# Notebook: a minibinder for an XRE-family regulator with a cupin sensor

The target was a transcriptional regulator of the XRE family with a cupin sensor, from Bacillota (possibly one domain of it).

Target sequence: MKDLNLIIGNKLKDIRNKRNLSLEEVAKLTGVSKAMLGQIERGKSNPTVSTLWKIATGLKISFSLFIDENQEDLKVINQKDISPIIEDNDRMKLYPIFPFDANKGFEIFTIELEPACNHISTPHNEGVEEYIIVTEGEIEIDINNKIFKLQKGNSIRFMANCPHSYKNINQGRSVFQNIILYFK

Starting binder sequence: MPPFQLSRAVYYLLKRYFREHMPGERIRYAIESVRDLYQGREPKEYPEGSLTAAEFVEALRAVARQ

Computed backbone of the complex, before any changes:
Amino acid sequence: MKDLNLIIGNKLKDIRNKRNLSLEEVAKLTGVSKAMLGQIERGKSNPTVSTLWKIATGLKISFSLFIDENQEDLKVINQKDISPIIEDNDRMKLYPIFPFDANKGFEIFTIELEPACNHISTPHNEGVEEYIIVTEGEIEIDINNKIFKLQKGNSIRFMANCPHSYKNINQGRSVFQNIILYFK
Amino acid sequence: MPPFQLSRAVYYLLKRYFREHMPGERIRYAIESVRDLYQGREPKEYPEGSLTAAEFVEALRAVARQ
């Protein structure tokens, strides 16, 4: 835990130095005091995630800075090798076929819905788009209180910073591909 | 470069992580914080224990290993 504050501080200091910014300049960009920034960079502070957000937003830093990333090789992706994210009491499985990468700005899931699944999605940030391509069964998508029915071979694109939900209206499983475009 | 934006996969995995690893009221604080981040909003501060940057980064690293 103490080591994480040092890791955070070191990564922020490295970014500041690479951009030739003083602590005073970072304070202006982020709204975090020069004194606090100094404490954070030395690992002497235990800042809240709100403070981290202010720094990251002001400096335009991705959260992926804090995790190790590797280049992806050219290869066939097999869904069977992917551990799905499980939601809605096992009625929804999200397979991250192409995970989010800060350099790409998108992610792609294969999503399986069991019968009776009605997944209510948290609205995304402004500017985020979703593409849905149905490959099995039939779903009903509610986008800001407008209902769209999609069967195998149907697709839709929408701005996803609004209330939206995916409902399986098939008697069996429904499957769709979901592309989420965060930025271009 | 993009702003500090959580992807759906990370958001869902973090919610599960915090439900499994946070005590009591801190679960709600953590989940509300990552929801704010996901939606592009500044996380709220909580008098009884805001999610810390270290806790958030620990969770990120844990879910990235999955």

Every structure and every binding outcome in these notes was computed; none was measured.

## Trial 1

Here was the call for S7→Y/E42→W/F56→L: predicted binding was down, and by a large margin. In the working design, S7 sat in the loop before the binder's first helix, against the target's F100 and Y182. E42, in the loop between helices 2 and 3, hydrogen-bonded to S50, paired its charge with K54 and lay on W53. F56, in helix 3, covered V49 and L52. The model could not place the variant reliably, so its new contacts are unknown. Tyrosine and tryptophan are far larger than the residues they replaced, and crowding may have been the trouble, but the three replacements were not separated. The working design stayed as it was.

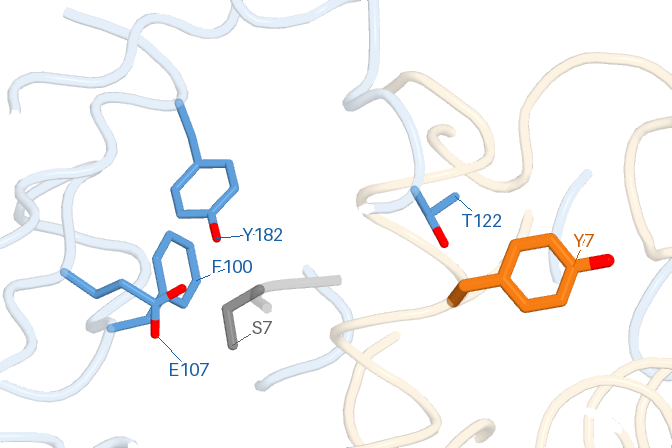
S7→Y, with the variant laid onto the earlier design's pose, near target residues F100, E107, T122 and Y182; the old side chain is gray, the new one orange and the target's residues blue. Only one of the repeated predictions is pictured each time, with dashes for its possible hydrogen bonds; some don't hold up in repeat predictions, and the text doesn't count them.

## Trial 2

Against the running best, the Q5→T/P43→V/A64→K variant tied on predicted affinity. Q5, in the first loop, had hydrogen-bonded to the target's N125 and touched Y182; T5 gave up that bond but lay against F100, Y182 and F183. V43 kept all of P43's contacts with V49, S50 and W53, including the backbone hydrogen bond to S50. K64, near the end of helix 3, still rested on I67. Elsewhere, E42 lost its hydrogen bond to S50. Valine is nonpolar like proline, which may be why the 43 site carried on unchanged. Nothing was carried forward.

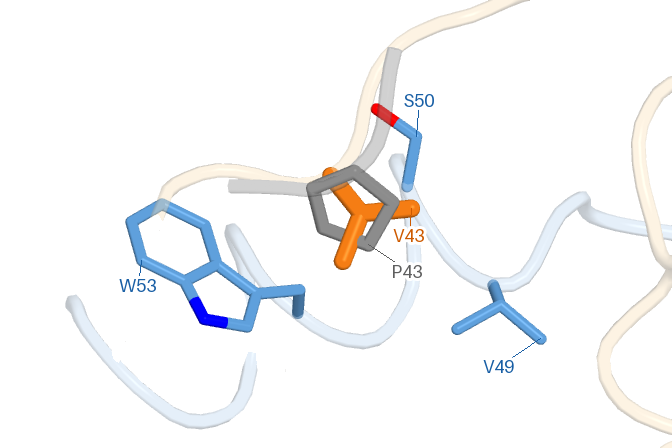
P43→V beside target residues V49, S50 and W53.

## Trial 3

If E42→L/E45→A/A53→S were tested, it should come out level with the running best, by the model's estimate. L42 lost the hydrogen bond to S50 and the salt bridge with K54, yet still covered S50, W53 and K54. A45 no longer held T48, which E45 had reached with a hydrogen bond. At the start of helix 3, S53 kept the backbone pairing with P47, and its side chain added hydrogen bonds to the backbone of P47 and T48. Serine is small and polar, so its new bonds may have offset what the two glutamates gave up. The working design was kept.

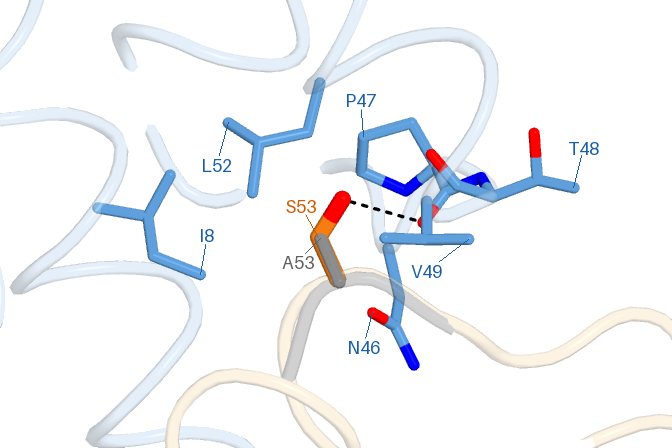
A53→S beside target residues I8, N46, P47, T48, V49 and L52.

## Trial 4

With E45→N/V57→L/R61→E, the binder was expected to bind just as tightly. N45 kept the hydrogen bond to T48, and L57, in helix 3, lay on I8 and F66 just as V57 had. The larger change was at 61, also in helix 3. R61 had touched I7 and hydrogen-bonded to the backbone of F66; E61 dropped both and formed a salt bridge with K2. That exchange of one polar contact for another may explain the even result. The working design did not change.

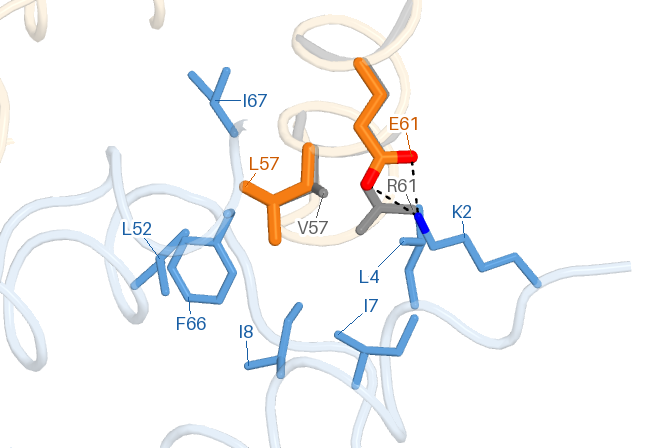
V57→L and R61→E beside target residues K2, L4, I7, I8, L52, F66 and I67.

## Trial 5

Probably, R41→K/L51→F left the binder binding the target just as tightly, according to the prediction. R41, in the loop after helix 2, had only grazed W53, and K41 did the same. L51, in the loop leading to helix 3, had paired backbone to backbone with V49 and covered its side chain. F51 kept the covering but lost the pairing. Both residues are hydrophobic, so the retained contact with V49 may have been enough. Neither replacement was carried forward.

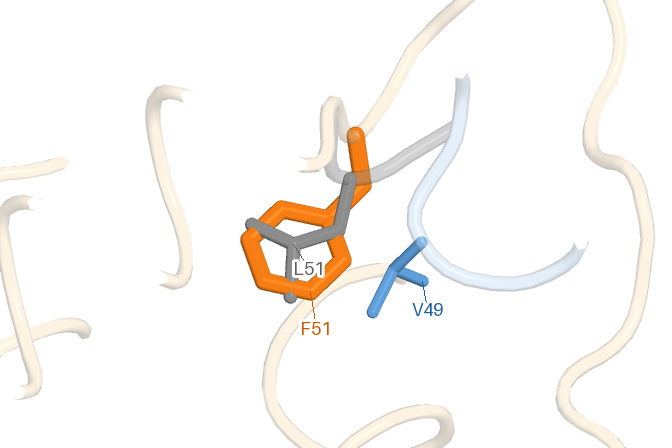
L51→F beside target residue V49.

## Trial 6

Here was the call for F4→H/Y12→W/R61→F: predicted binding was flat. F4, in the first loop, had lain across W53, A56, S62 and F63; H4 kept A56 and F63 and added T57. In helix 1, W12 stayed on I85, E87 and H119 but lost L94 and the hydrogen bond to H119. F61 exchanged R61's bond to the F66 backbone for contact with L4 and I7. Meanwhile L37 and F56 reached F63, and R41 gained a backbone hydrogen bond to W53. Gains and losses may simply have balanced. The working design stood.

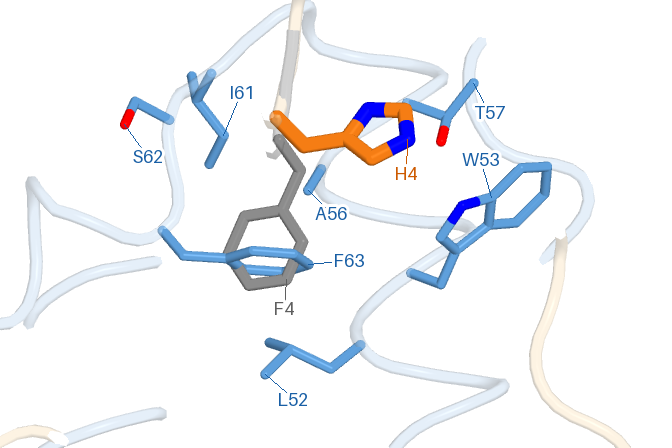
F4→H beside target residues L52, W53, A56, T57, I61, S62 and F63.

## Trial 7

Against the running best, the T52→E/A54→T/E58→I variant tied on predicted affinity. All three positions lie in or just before helix 3. E52 added a hydrogen bond to N46, which T52 had only touched. T54 gained hydrogen bonds to N46 and firmer contact with L4 and N5, where A54 had made only glancing contact. I58 stayed on L4 and added M1. In exchange, F4 left S62, V10 left F63 and F56 left L52. The new contacts looked favorable on paper, and they do not explain why the prediction failed to rise. Nothing was carried forward.

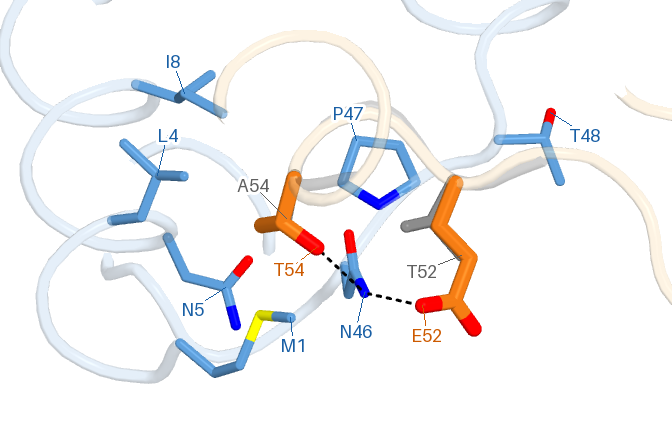
A54→T and T52→E beside target residues M1, L4, N5, I8, N46, P47 and T48.

## Trial 8

If F4→G/L6→E/T52→Y were tested, it should come out ahead of the running best, by the model's estimate. G4 gave up F4's broad contact with W53, A56, S62 and F63, but its backbone hydrogen-bonded to W53. E6, in the same loop, still touched F63, as L6 had. Y52 kept N46 and added T48. L37 and F56 also reached F63, and R41 made a backbone hydrogen bond to W53; all three had appeared in trial 6 without a gain, so they cannot be the whole story. Glycine has no side chain, which may have let the loop settle closer to W53. All three replacements entered the working design, with no way to divide the credit.

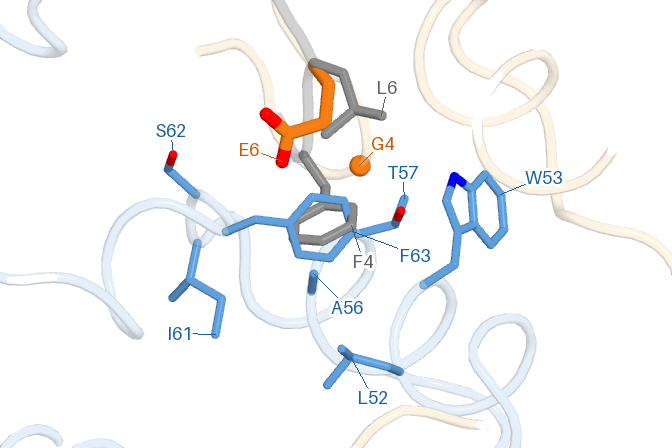
F4→G and L6→E beside target residues L52, W53, A56, T57, I61, S62 and F63.

## Trial 9

With E6→L/R41→K, the binder was expected to bind much less tightly. E6 had been touching F63, and R41 had been hydrogen-bonding to W53 through its backbone. No dependable pose came out for the variant, so the fate of those contacts is unknown. The contacts do not explain the size of the drop: L6 was the starting residue, and K41 had been level in trial 5, though in a different background. The working design kept E6 and R41.

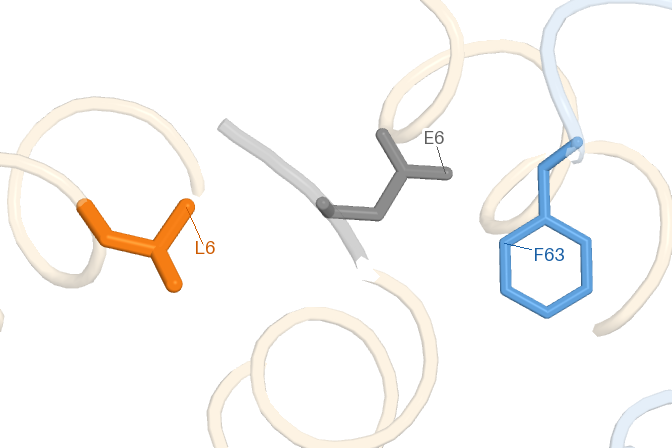
E6→L, with the variant laid onto the earlier design's pose, beside target residue F63.

## Trial 10

Probably, Y38→W/Y52→F/R61→K left the binder binding the target far less tightly, according to the prediction. Y38, in helix 2, had lain on T122 and H124 and hydrogen-bonded to H124. Y52 had touched N46 and T48, and R61 had bonded to the backbone of F66. The variant's pose was too uncertain to read. R61 had already given way to glutamate and phenylalanine without a loss, so it seems a less likely culprit. Tryptophan is bulkier than tyrosine and may have fitted poorly against T122 and H124, but no variant isolated it. The working design was retained.

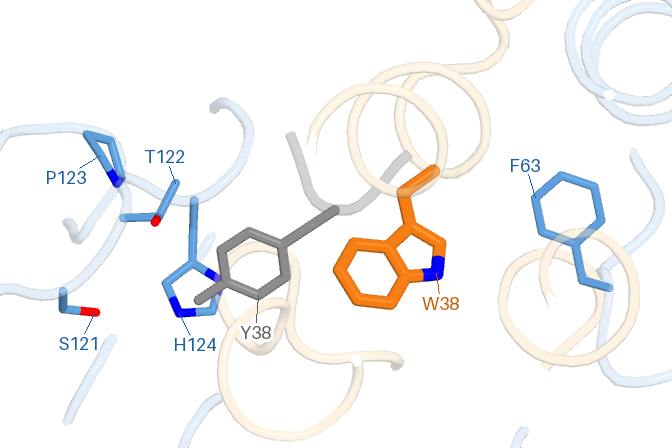
Y38→W, with the variant laid onto the earlier design's pose, near target residues F63, S121, T122, P123 and H124.

## Trial 11

Here was the call for E42→D/E58→P: predicted binding was sharply down. E42 had been holding S50 by a hydrogen bond and K54 by a salt bridge, with W53 beneath it. E58, within helix 3, had touched M1. The model offered no placement worth trusting. Proline commonly disrupts helices, and helix 3 carries many of the binder's contacts, so P58 may have done the damage. Aspartate keeps the charge of glutamate on a shorter side chain, and its share is unresolved. Neither replacement was adopted.

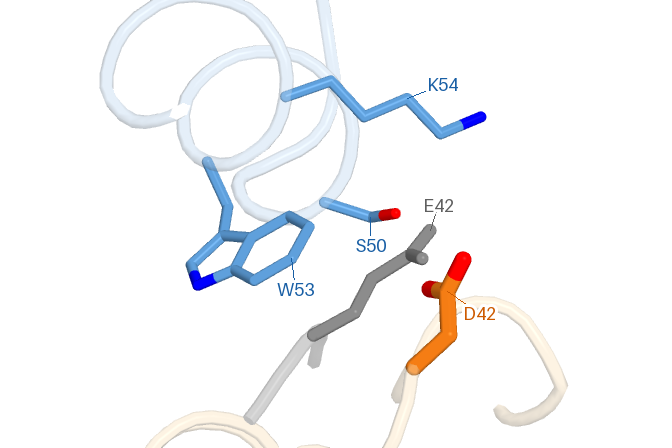
E42→D, with the variant laid onto the earlier design's pose, near target residues S50, W53 and K54.

## Trial 12

Against the running best, the E6→R/R8→Q/L13→I variant lost on predicted affinity, and heavily. R8, at the start of helix 1, was the busiest residue of the three. Its backbone bonded to E107 and Y182, while its side chain lay on F109, Y166 and I180, hydrogen-bonded to S121, H124, Y166 and N178, and paired with the charge of E130. E6 touched F63, and L13 touched I85. Glutamine has no charge to offer E130, but with three replacements and no reliable pose, the cause stayed open. The working design was unchanged.

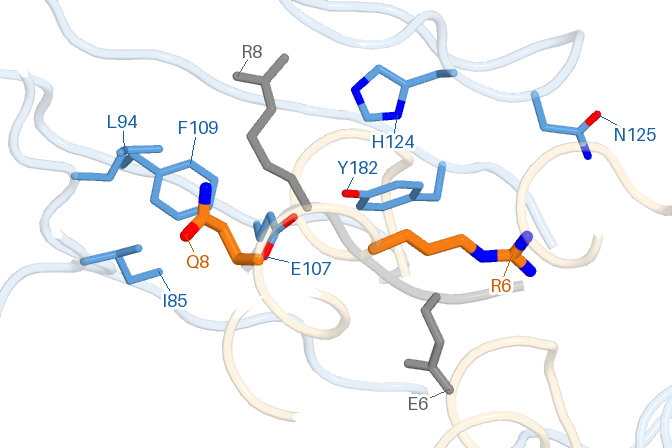
R8→Q and E6→R, with the variant laid onto the earlier design's pose, near target residues I85, L94, E107, F109, H124, N125 and Y182.

## Trial 13

If G40→Q/L60→I were tested, it should come out well behind the running best, by the model's estimate. G40, in the loop after helix 2, had skimmed W53 and N125. L60, in helix 3, had covered F63 and I67. The variant's position on the target could not be determined with confidence. Glutamine puts a sizeable side chain where glycine had none, which may have pushed the loop away from W53 and N125. Isoleucine is as greasy as leucine but differently shaped, and its part was not isolated. Both original residues stayed.

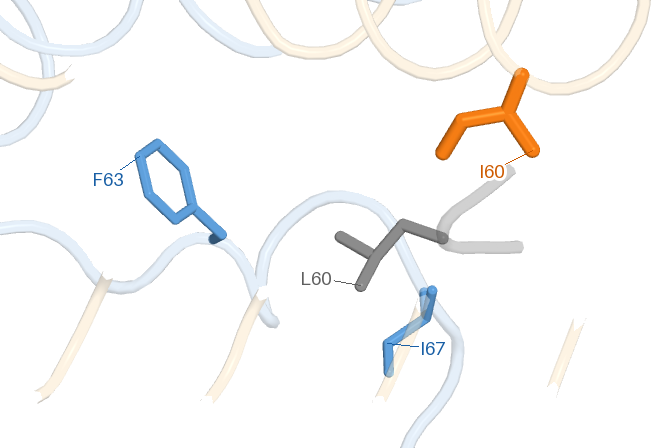
L60→I, with the variant laid onto the earlier design's pose, near target residues F63 and I67.

## Trial 14

With G4→F/Y52→T/F56→L, the binder was expected to bind less tightly. F4 lost G4's backbone hydrogen bond to W53 and only brushed S62. T52 kept N46 but not T48. L56 held V49 and F63 but lost L52. Y11 regained T122, while V57 left L4 and A64 left I67. Leucine and threonine are smaller than the aromatic residues they replaced, which may account for the thinner contact in helix 3 and the loop before it. The working design kept G4, Y52 and F56.

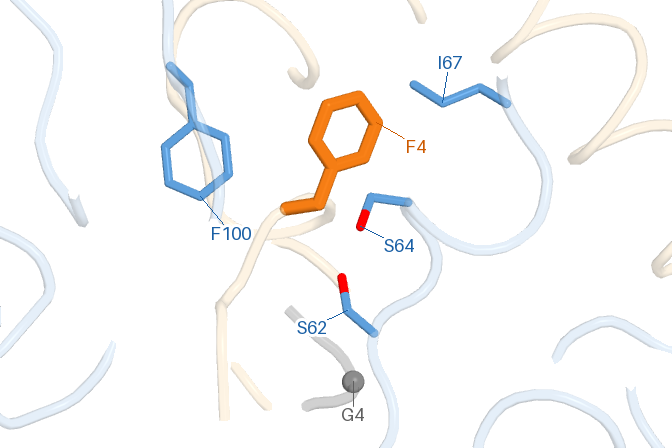
G4→F, with the old binder laid onto the new pose, near target residues S62, S64, I67 and F100.

## Trial 15

Probably, R8→H/L13→R left the binder binding the target more tightly, according to the prediction. H8 kept a backbone hydrogen bond to E107, stayed on F109 and touched H124, but R8's salt bridge with E130 and its side-chain hydrogen bonds were gone. R13 skimmed S83, I85 and P96, where L13 had rested on I85. E55 gained M1, while Y38 lost T122 and H124. On balance contacts were lost, so they do not explain the gain. Both replacements joined the working design, their separate effects unknown.

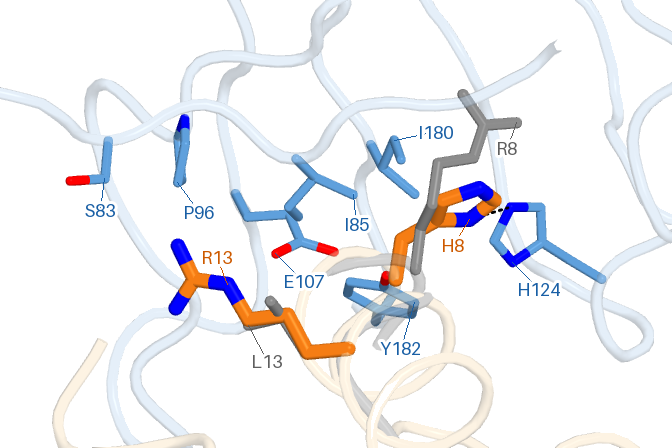
R8→H and L13→R beside target residues S83, I85, P96, E107, H124, I180 and Y182.

## Trial 16

Here was the call for E6→L/I27→Q/E42→Q: predicted binding was up. E6 had been hydrogen-bonding to S62 and to the backbone of F63; L6 gave up those bonds and lay on F63. Q42 lost the salt bridge with K54 but kept the hydrogen bond to S50 and still covered W53 and K54. Position 27, in helix 2, had no steady contact with the target before or after. A9 gained a backbone hydrogen bond to E107, and Y38 returned to T122. Glutamine is polar like glutamate, which may be how the bond to S50 survived. L6 had also been part of the failed trial 9, so its effect seems to depend on its surroundings. All three replacements entered the working design.

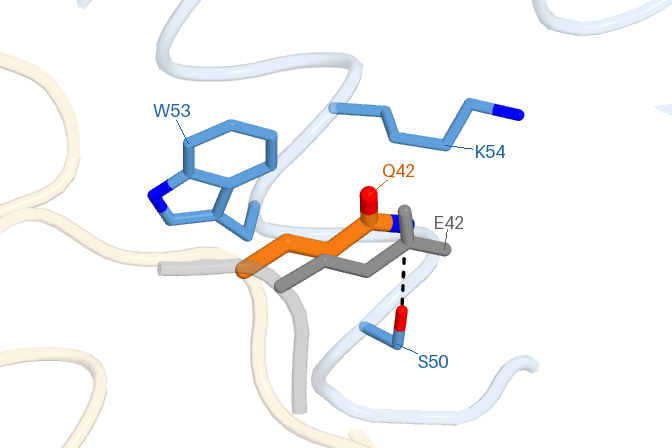
E42→Q beside target residues S50, W53 and K54.

## Trial 17

Against the running best, the R41→Y/Q42→M/A53→I variant lost on predicted affinity by a wide margin. R41 had grazed W53; Q42 had bonded to S50 and covered W53 and K54; A53 had paired with the backbone of P47 and lain on P47 and L52. No pose could be relied on. Methionine could not replace Q42's hydrogen bond, but L42 had lacked it too in trial 3 and stayed level. Isoleucine is much larger than alanine and may have been too big beside P47 and L52. The working design was left alone.

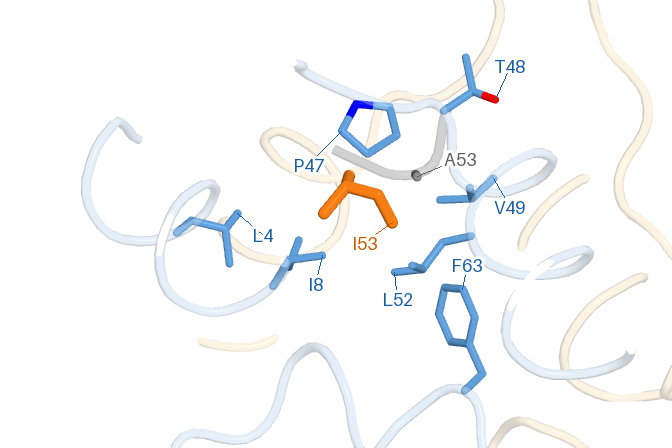
A53→I near target residues L4, I8, P47, T48, V49, L52 and F63.

## Trial 18

If Y29→N/Y52→T were tested, it should come out level with the running best, by the model's estimate. Position 29, in helix 2, had no steady contact with the target with either residue. T52 held N46 but lost T48, as it had in trial 14. The lost contact with T48 may simply be worth little. The working design kept Y29 and Y52.

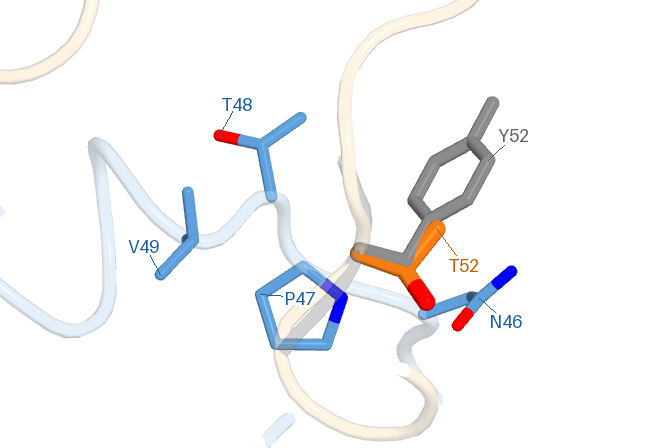
Y52→T beside target residues N46, P47, T48 and V49.

## The final design

The best design was the one reached in trial 16, predicted to bind far more tightly than the start. It differed from the start by F4→G, R8→H, L13→R, I27→Q, E42→Q and T52→Y; position 6 had returned to leucine.

Final binder sequence: MPPGQLSHAVYYRLKRYFREHMPGERQRYAIESVRDLYQGRQPKEYPEGSLYAAEFVEALRAVARQ

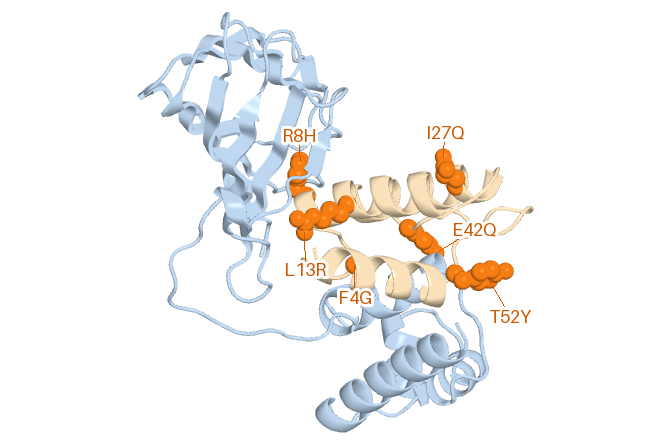
The whole final complex, with the target in pale blue, the binder in pale orange and the side chains that differ from the start as orange spheres.

## What this target wants from a binder

The predictions favor a binder whose helix 3 lays a greasy face on the target. F56 covers V49, L52 and F63, V57 covers I8 and F66, and L60 covers F63 and I67. Leucine served as well as valine at 57, but at 56 it appeared only in losing combinations, as did isoleucine at 60. Position 53, against P47 and L52, seems to want a small residue: serine held level, while isoleucine came with a collapse. Proline at 58 is best avoided.

In the loop before that helix, position 42 favors a side chain that covers W53 and K54, ideally one that also bonds to S50. Glutamate, glutamine and leucine all served; tryptophan, aspartate and methionine appeared only in failed groups. Position 43 suits a compact nonpolar residue.

In the first loop, glycine at 4 is favored for its backbone bond to W53, and a small residue at 7 beside F100 and Y182. Position 6, on F63, accepted leucine or glutamate, depending on context. In helix 1, histidine at 8 is favored beside E107 and F109, though its gain came together with R13. Tyrosine at 38 suits T122 and H124, and tryptophan there is a risk.

Positions 45 and 61 look forgiving. The broadest caution is against added bulk where the binder runs close to the target, though most failures came in groups, so the blame at any single position remains tentative.